# Designing an antibody against a HEPN protein

The starting design is an antibody Fv that sits against a largely helical face of HEPN, a protein from Methanomicrobiales.

Target sequence, possibly one domain of the protein: MTRAESNLYRARLGRVTEKILFEDLCYDCQQTAEKSLKGLLIALDIESPRTHNIGNLFRLLHNAGVFIPQPVLAGSALTEYAVNTRYPGDYDPVSEEDYENALLMAVEVFSWVRSKLSTLDGRNLYPDS

Starting design: VH: QVQLQQSGAELMKPGASVKISCKATGYTFSNYAIEWVKQRPGHGLEWIGEINLRADIIHYNEKFKGKATFTADKSSNTAYMQLSSLTSEDSAVYYCARTEYAFPSGMSYWGQGTSVTVSS VL: DIKMTQSPSSMYASLGERVTITCKASQDIGNYLNWFQQKPGKSPKTLIYRASNLADGVPSRFSGSGSGQDYSLTISSLEYEDMGIYYCLQFKSESITFGSGTKLEIK

Predicted complex (target, then binder):
């Protein structure tokens, strides 16, 4: 969670200079979600694959019986920001609106995972759970 | 222009099964979720469930588990809902709707509805 | 399940009148609430998403407000085209639920 929180903090700063691209901030949003979900998989003792595909991480959680709320599941769209373009020139510029939506998704995923991890820690503190 | 075109009205016998189609045009089908909604006169709107095509995850309303089954054919851009073991309680108009990425359950685009009538 | 209590179930209002429709959730839904309009013989249409955000193409006389368990849809000045049934929907919980609807008629 610490590395995910670092990515989220950087994404929330926005374009503090014109040299920072929205693409880079959206990459930070994707990294926030990826790291958060991998952290939750580890906490649940579920094997975490080496992948940038947010949807695959959600499927692993889903198959293990974890309900994923719709606002959190929307974060699967962040996968688009993780990947090098397949071909030079195929990459459309990321708009400010795209960044704002990506940030919302990252916040939803991060907050949800943090809440789930908090619940797991509480269960460990109260052994009858 | 986003459009969801549903299959036509169905007249069904009790105990039968029916499969409703929802053909999508004007957008990338595999990138969005499809919601299914039931509307009976006097009962308002009732959420049946969702198939999220980007994540390949299906959520059913508990009331409809065992009644409704969602599938999709990404090659034909078509979502399907099958209703099994039909009773008079299943007589309704059924809608498919597309939800938005940034605005879950926003349901900005709806099919025209499919009327299912179950008669004895 | 989160129950959505929508009020009133029906109402009559005059042209130009300010109209308010409310939804109360059985628990905190964190602004995960949308408002829909259904005109006679038509499919539902989204008016407001996430409690207060106006959907594209929706007239500015519509607004949404509220937080926690209590939410409102307001029409600042009623027009004939606003007749229909209005629904709220919560999407916080595992099972998404609609309010029971409010039928709005012009007297």
């Amino acid at each position: 969670m610490t590395r995910a929180e670092s990515n989220l903090y950087r994404a929330r700063l926005g374009r503090v200079t014109e040299k920072i691209l929205f693409e880079d901030l959206c990459y930070d949003c994707q990294q926030t979600a990826e790291k958060s979900l991998k952290g939750l998989l580890i906490a649940l003792d579920i094997e975490s694959p080496r992948t940038h595909n947010i949807g695959n991480l959600f499927r692993l959680l889903h198959n293990a019986g974890v309900f994923i709320p719709q606002p959190v599941l929307a974060g699967s769209a962040l996968t688009e920001y993780a990947v090098n373009t397949r071909y030079p020139g195929d990459y459309d510029p990321v708009s400010e609106e795209d960044y704002e939506n990506a940030l919302l998704m990252a916040v939803e995923v991060f907050s949800w995972v943090r809440s789930k991890l908090s619940t797991l820690d509480g269960r460990n503190l109260y052994p009858d759970s | 222009q986003v459009q969801l075109q549903q299959s036509g009205a169905e007249l069904m016998k009790p105990g039968a099964s029916v499969k409703i189609s929802c053909k999508a045009t004007g957008y990338t089908f595999s990138n969005y979720a499809i919601e299914w909604v039931k509307q009976r006169p006097g009962h308002g709107l009732e959420w049946i469930g969702e198939i999220n095509l980007r994540a390949d995850i299906i959520h059913y309303n508990e009331k409809f588990k065992g009644k409704a089954t969602f599938t999709a054919d990404k090659s034909s851009n078509t979502a399907y809902m099958q209703l099994s073991s039909l009773t008079s309680e299943d007589s309704a108009v059924y809608y498919c709707a597309r939800t938005e990425y940034a605005f879950p359950s926003g349901m900005s685009y709806w099919g025209q509805g499919t009327s299912v009538t179950v008669s004895s | 399940d989160i129950k959505m209590t929508q009020s009133p179930s029906s109402m009559y209002a005059s042209l130009g009148e300010r109209v308010t429709i409310t939804c109360k959730a059985s628990q905190d839904i964190g602004n995960y609430l949308n408002w829909f309009q259904q005109k006679p013989g038509k499919s539902p249409k989204t008016l407001i998403y996430r409690a207060s955000n106006l959907a594209d193409g929706v007239p500015s006389r519509f607004s949404g407000s509220g937080s926690g368990q209590d939410y409102s849809l307001t029409i600042s000045s009623l027009e004939y085209e606003d007749m229909g049934i209005y629904y709220c929907l919560q999407f916080k919980s595992e099972s998404i639920t609609f309010g029971s609807g409010t039928k709005l008629e012009i007297k």

Binder residues carry H: or L: for the heavy or light chain, target residues have no prefix, and numbering is sequential along each chain. Every structure here is computed, and every verdict on binding comes from assessing those models, not from measurement.

CDR-H2 lies across R59, L73 and S76. CDR-H3 and CDR-L3 meet around Q70 and P71, while L:Y32 and L:R50 reach E108. This design is the current lead until a mutant surpasses it.

## 1. L:32 and L:93

L:Y32 rests on P71 and hydrogen-bonds to E108, while L:S93 has no consistent contact. What follows from Y to V at position L:32 and S to E at position L:93?

The mutant is predicted to bind worse. Valine keeps P71 but loses E108, and glutamate only grazes F67. The missing hydrogen bond is a plausible cause, though either swap could contribute.

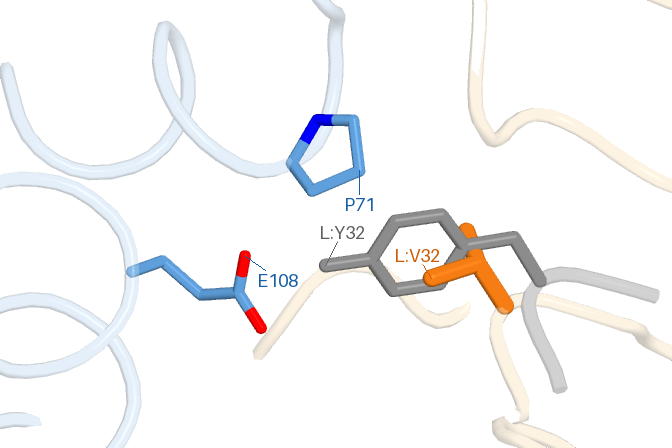
Y to V at L:32 beside P71 and E108, with the old side chain gray, the new one orange and target residues blue. Only one of the repeated predictions is pictured each time, with dashes for its possible hydrogen bonds; some don't hold up in repeat predictions, and the text doesn't count them.

## 2. H:55 and L:94

H:A55 makes a backbone hydrogen bond to R59, and L:E94 leans on F67. How do A to Y at position H:55 and E to W at position L:94 fare?

They are predicted to impair binding severely. No reliable pose emerges, so crowding by the large rings is only a guess.

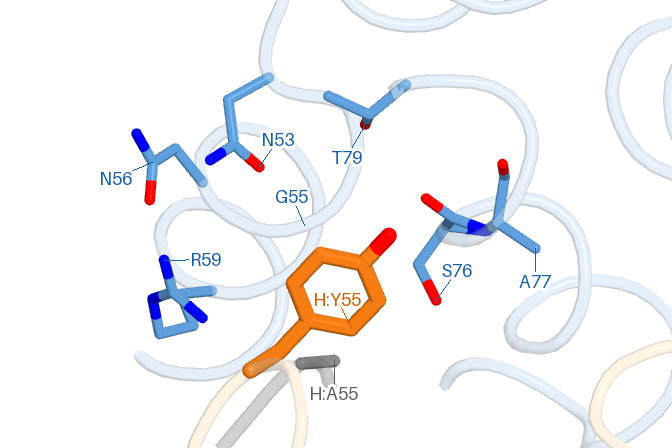
A to Y at H:55, laid onto the earlier pose near G55, R59 and S76.

## 3. H:52 and H:56

H:N52 lies against L73, and H:D56 forms a salt bridge with R59. What about N to S at position H:52 with D to Y at position H:56?

The modelled interface deteriorates sharply, and the binder's placement becomes uncertain. Tyrosine cannot supply the salt bridge and serine offers less surface, so both are suspects.

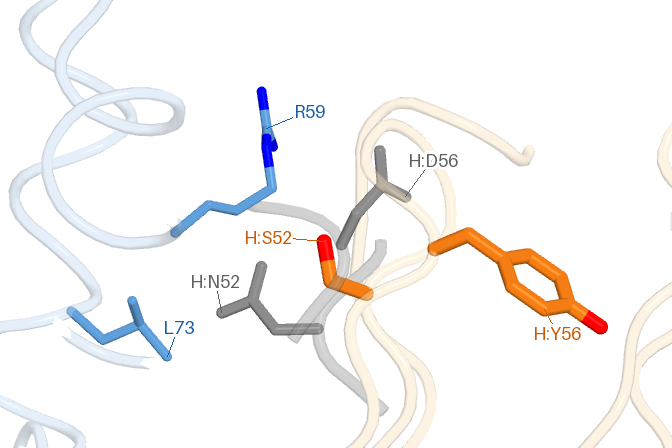
N to S at H:52 and D to Y at H:56, laid onto the earlier pose near R59 and L73.

## 4. H:50

H:E50 presses against Q70 and hydrogen-bonds to it. What does E to N at position H:50 do?

This swap is predicted to strengthen binding, and the mutant becomes the current lead. Asparagine keeps the hydrogen bond, and the backbones of L:S93 and L:E94 now bond to Q70 too, although H:R54 loses a salt bridge with E80 and H:H59 leaves F67. A shorter, neutral partner probably lets Q70 settle between the chains without burying a charge.

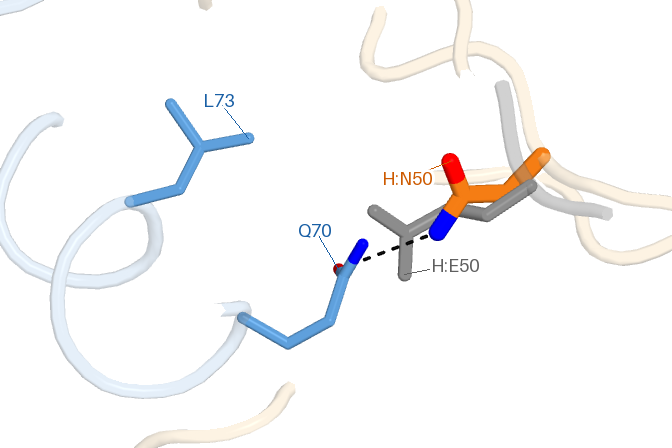
E to N at H:50, with Q70 and L73.

## 5. H:54

H:R54 stretches across S76 and A77. How does R to F at position H:54 compare?

Binding is predicted to weaken. Phenylalanine retains S76 but misses A77, suggesting that a long, flexible side chain follows this helix better.

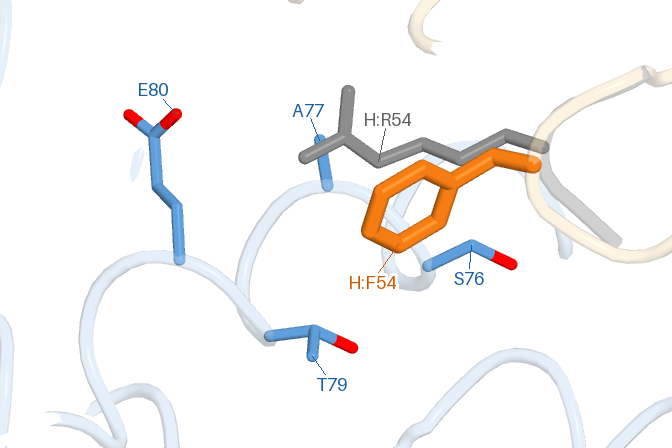
R to F at H:54, near S76, A77 and E80.

## 6. H:55 and L:93

The backbones of H:A55 and L:S93 bond to R59 and Q70, respectively. What comes of A to W at position H:55 and S to V at position L:93?

The mutant is predicted to bind far worse and has no dependable pose. Bulk at H:55 is again a suspect, but valine might also disturb CDR-L3.

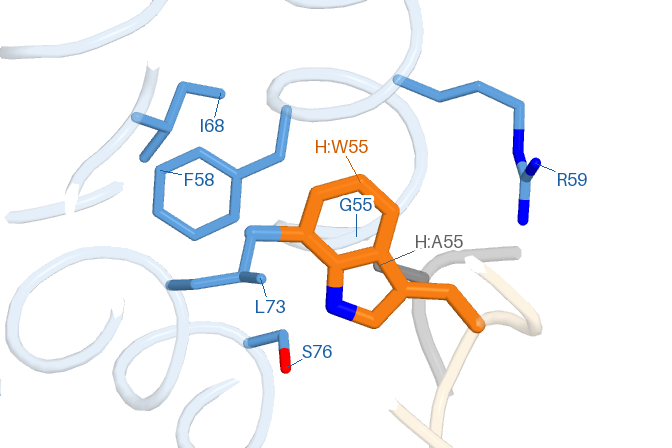
A to W at H:55, near G55, F58 and R59.

## 7. H:54 and L:96

H:R54 covers S76 and A77, and L:I96 sits against Q70. What happens with R to E at position H:54 and I to E at position L:96?

The modelled interface deteriorates. H:E54 bonds to N53 and meets G55, S76 and T79, and further hydrogen bonds appear elsewhere, but L:E96 hardly reaches Q70. Losing nonpolar contact there, or with A77, may outweigh those gains.

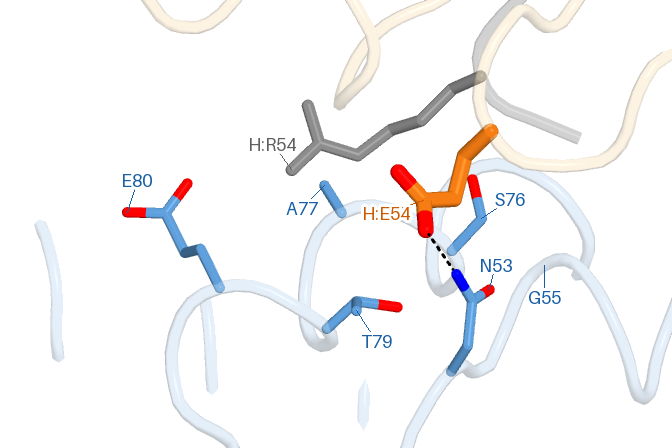
R to E at H:54, with N53, G55, S76 and T79.

## 8. L:92

L:K92 only brushes P69, Q70 and P71. Where does K to N at position L:92 lead?

It is predicted to weaken binding greatly. Asparagine makes no lasting contact and the binder shifts: CDR-H3 gains contacts with P71, L104 and M105, while L:S93, L:E94 and L:I96 all release Q70. Lysine may therefore help position CDR-L3 despite touching so little.

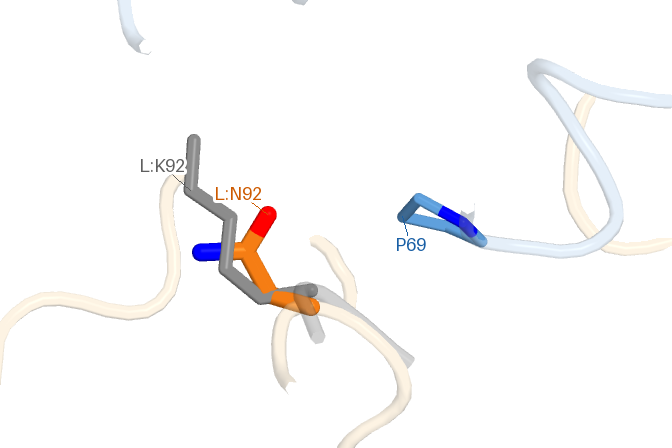
K to N at L:92 near P69, with the old binder laid onto the new pose.

## 9. H:101 and L:32

H:Y101 now skims A74, while L:Y32 holds P71 and E108. What is the effect of Y to T at position H:101 and Y to V at position L:32?

Together they are predicted to impair binding heavily. Threonine finds no stable partner, and valine loses E108 and scarcely meets P71, although H:F103 gains M105. Both mutants carrying this valine lose ground, which casts suspicion on it without isolating it.

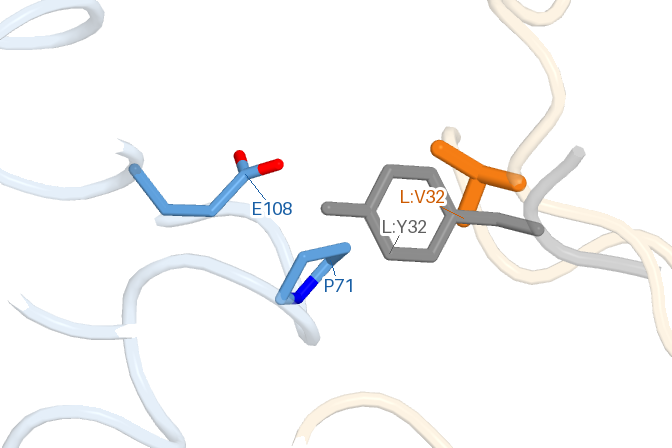
Y to V at L:32, with P71 and E108.

## 10. H:52 and H:103

H:N52 contacts L73, whereas H:F103 has no regular partner. What should we expect from N to M at position H:52 and F to R at position H:103?

The mutant is predicted to bind much worse. Methionine keeps L73 and arginine stays unengaged, but H:R54 loses A77 and H:I57 loses L73. CDR-H2 may have been nudged out of place.

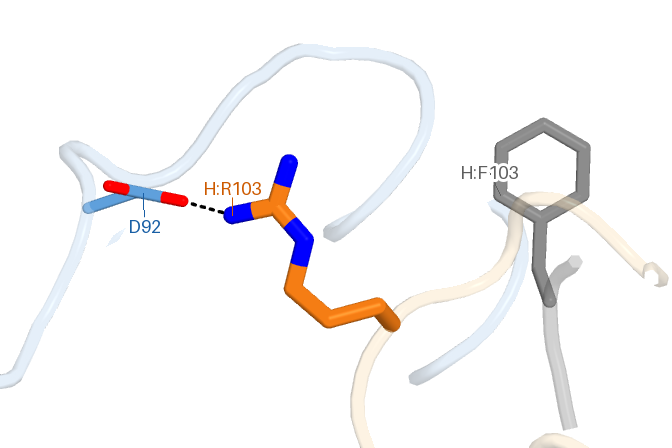
F to R at H:103 near D92, with the old binder laid onto the new pose.

## 11. H:57 and H:101

H:I57 nestles against F58, R59, H62 and L73, and H:Y101 skims A74. How do I to V at position H:57 and Y to D at position H:101 play out?

The pair is predicted to improve binding, making this mutant the current lead, with the asparagine at H:50 retained. Valine gives up only F58, and aspartate sits against A74 and A77. H:I58 gains a backbone hydrogen bond to H62, H:H59 regains F67 and H:P104 meets Q70, while the CDR-L3 backbone bonds to Q70 disappear. Smaller side chains may let the heavy chain sit closer, but neither swap can be credited alone.

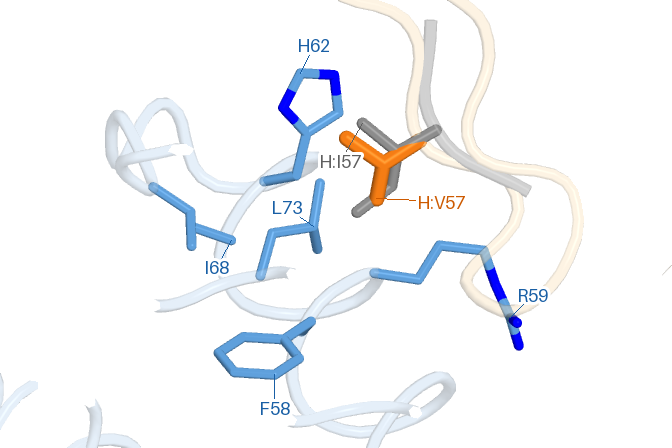
I to V at H:57, among F58, R59, H62 and L73.

## 12. H:58 and L:32

H:I58 bonds to H62 through its backbone, and L:Y32 engages P71 and E108. What results from I to V at position H:58 and Y to H at position L:32?

The modelled interface deteriorates badly. Histidine keeps both partners, but valine only grazes H62 and the pose moves, separating H:H59 from F67, H:P104 from P71 and L:R50 from E108. Preserving one hydrogen bond to E108 is apparently not enough.

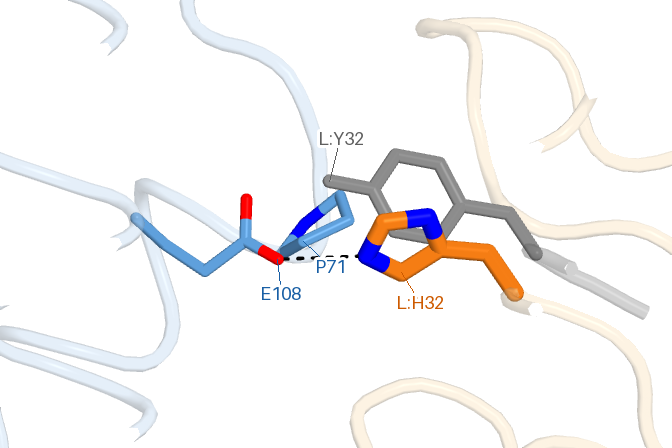
Y to H at L:32, with P71 and E108.

## 13. H:52 and L:96

H:N52 rests on L73, and L:I96 on Q70. What about N to Y at position H:52 with I to D at position L:96?

Binding is predicted to weaken drastically, and no trustworthy pose remains. The ring may crowd L73, or the acid may be poorly tolerated beside Q70.

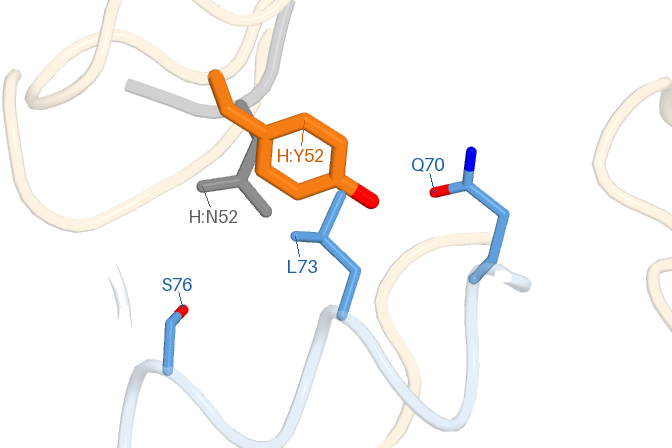
N to Y at H:52, laid onto the earlier pose near Q70, L73 and S76.

## 14. H:54 and H:55

H:R54 spans S76 and A77, and H:A55 now lies against G55. How do R to N at position H:54 and A to I at position H:55 turn out?

This mutant is predicted to bind far worse, with its placement unresolved. Asparagine may lack the reach, and isoleucine may not fit against the helix.

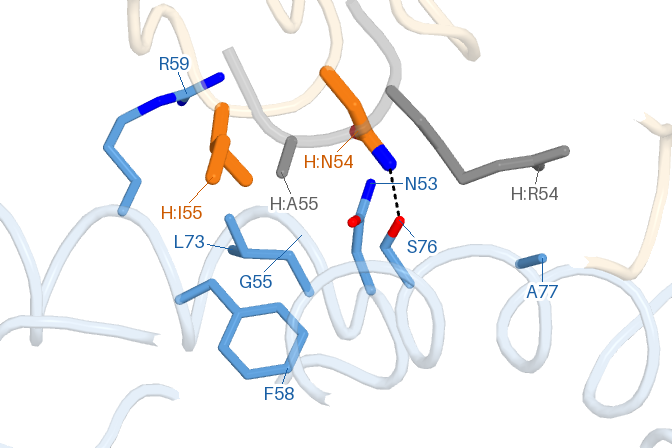
R to N at H:54 and A to I at H:55, near G55, S76 and A77.

## What this target wants

The best design is the mutant from trial 11, carrying E to N at position H:50, I to V at position H:57 and Y to D at position H:101. It is predicted to bind far better than the start, with a confidently modelled interface.

Final design: VH: QVQLQQSGAELMKPGASVKISCKATGYTFSNYAIEWVKQRPGHGLEWIGNINLRADVIHYNEKFKGKATFTADKSSNTAYMQLSSLTSEDSAVYYCARTEDAFPSGMSYWGQGTSVTVSS VL: DIKMTQSPSSMYASLGERVTITCKASQDIGNYLNWFQQKPGKSPKTLIYRASNLADGVPSRFSGSGSGQDYSLTISSLEYEDMGIYYCLQFKSESITFGSGTKLEIK

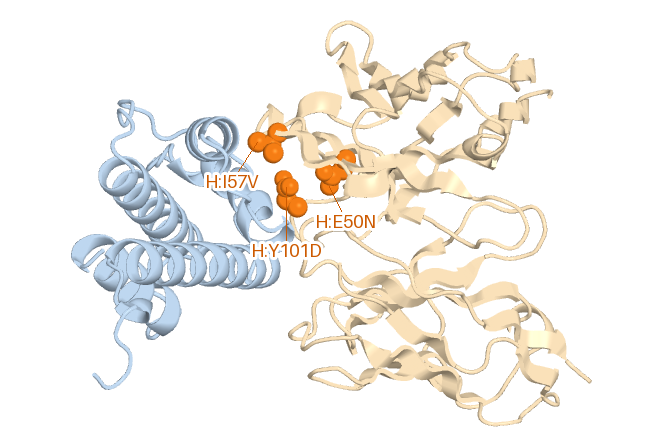
The final complex, with the target pale blue, the binder pale orange and the side chains that differ from the start as orange spheres.

Around Q70 and P71, the predictions favor a short, neutral hydrogen-bonding residue at H:50, supported by H:H59, H:P104, L:F91 and nonpolar L:I96, with L:K92 left in place. At E108, they favor the aromatic hydroxyl of L:Y32 and the positive charge of L:R50.

Along the helices, they favor compact H:N52 on L73, small H:A55 against G55, long H:R54 over S76 and A77, and H:I58 with its backbone at H62. H:V57 and H:D101 are favored as a pair.

They discourage phenylalanine at H:54 and asparagine at L:92. Bulk at H:55, acids at L:96 and replacements for H:N52 or L:Y32 also look best avoided, although each of these is tested only alongside another swap.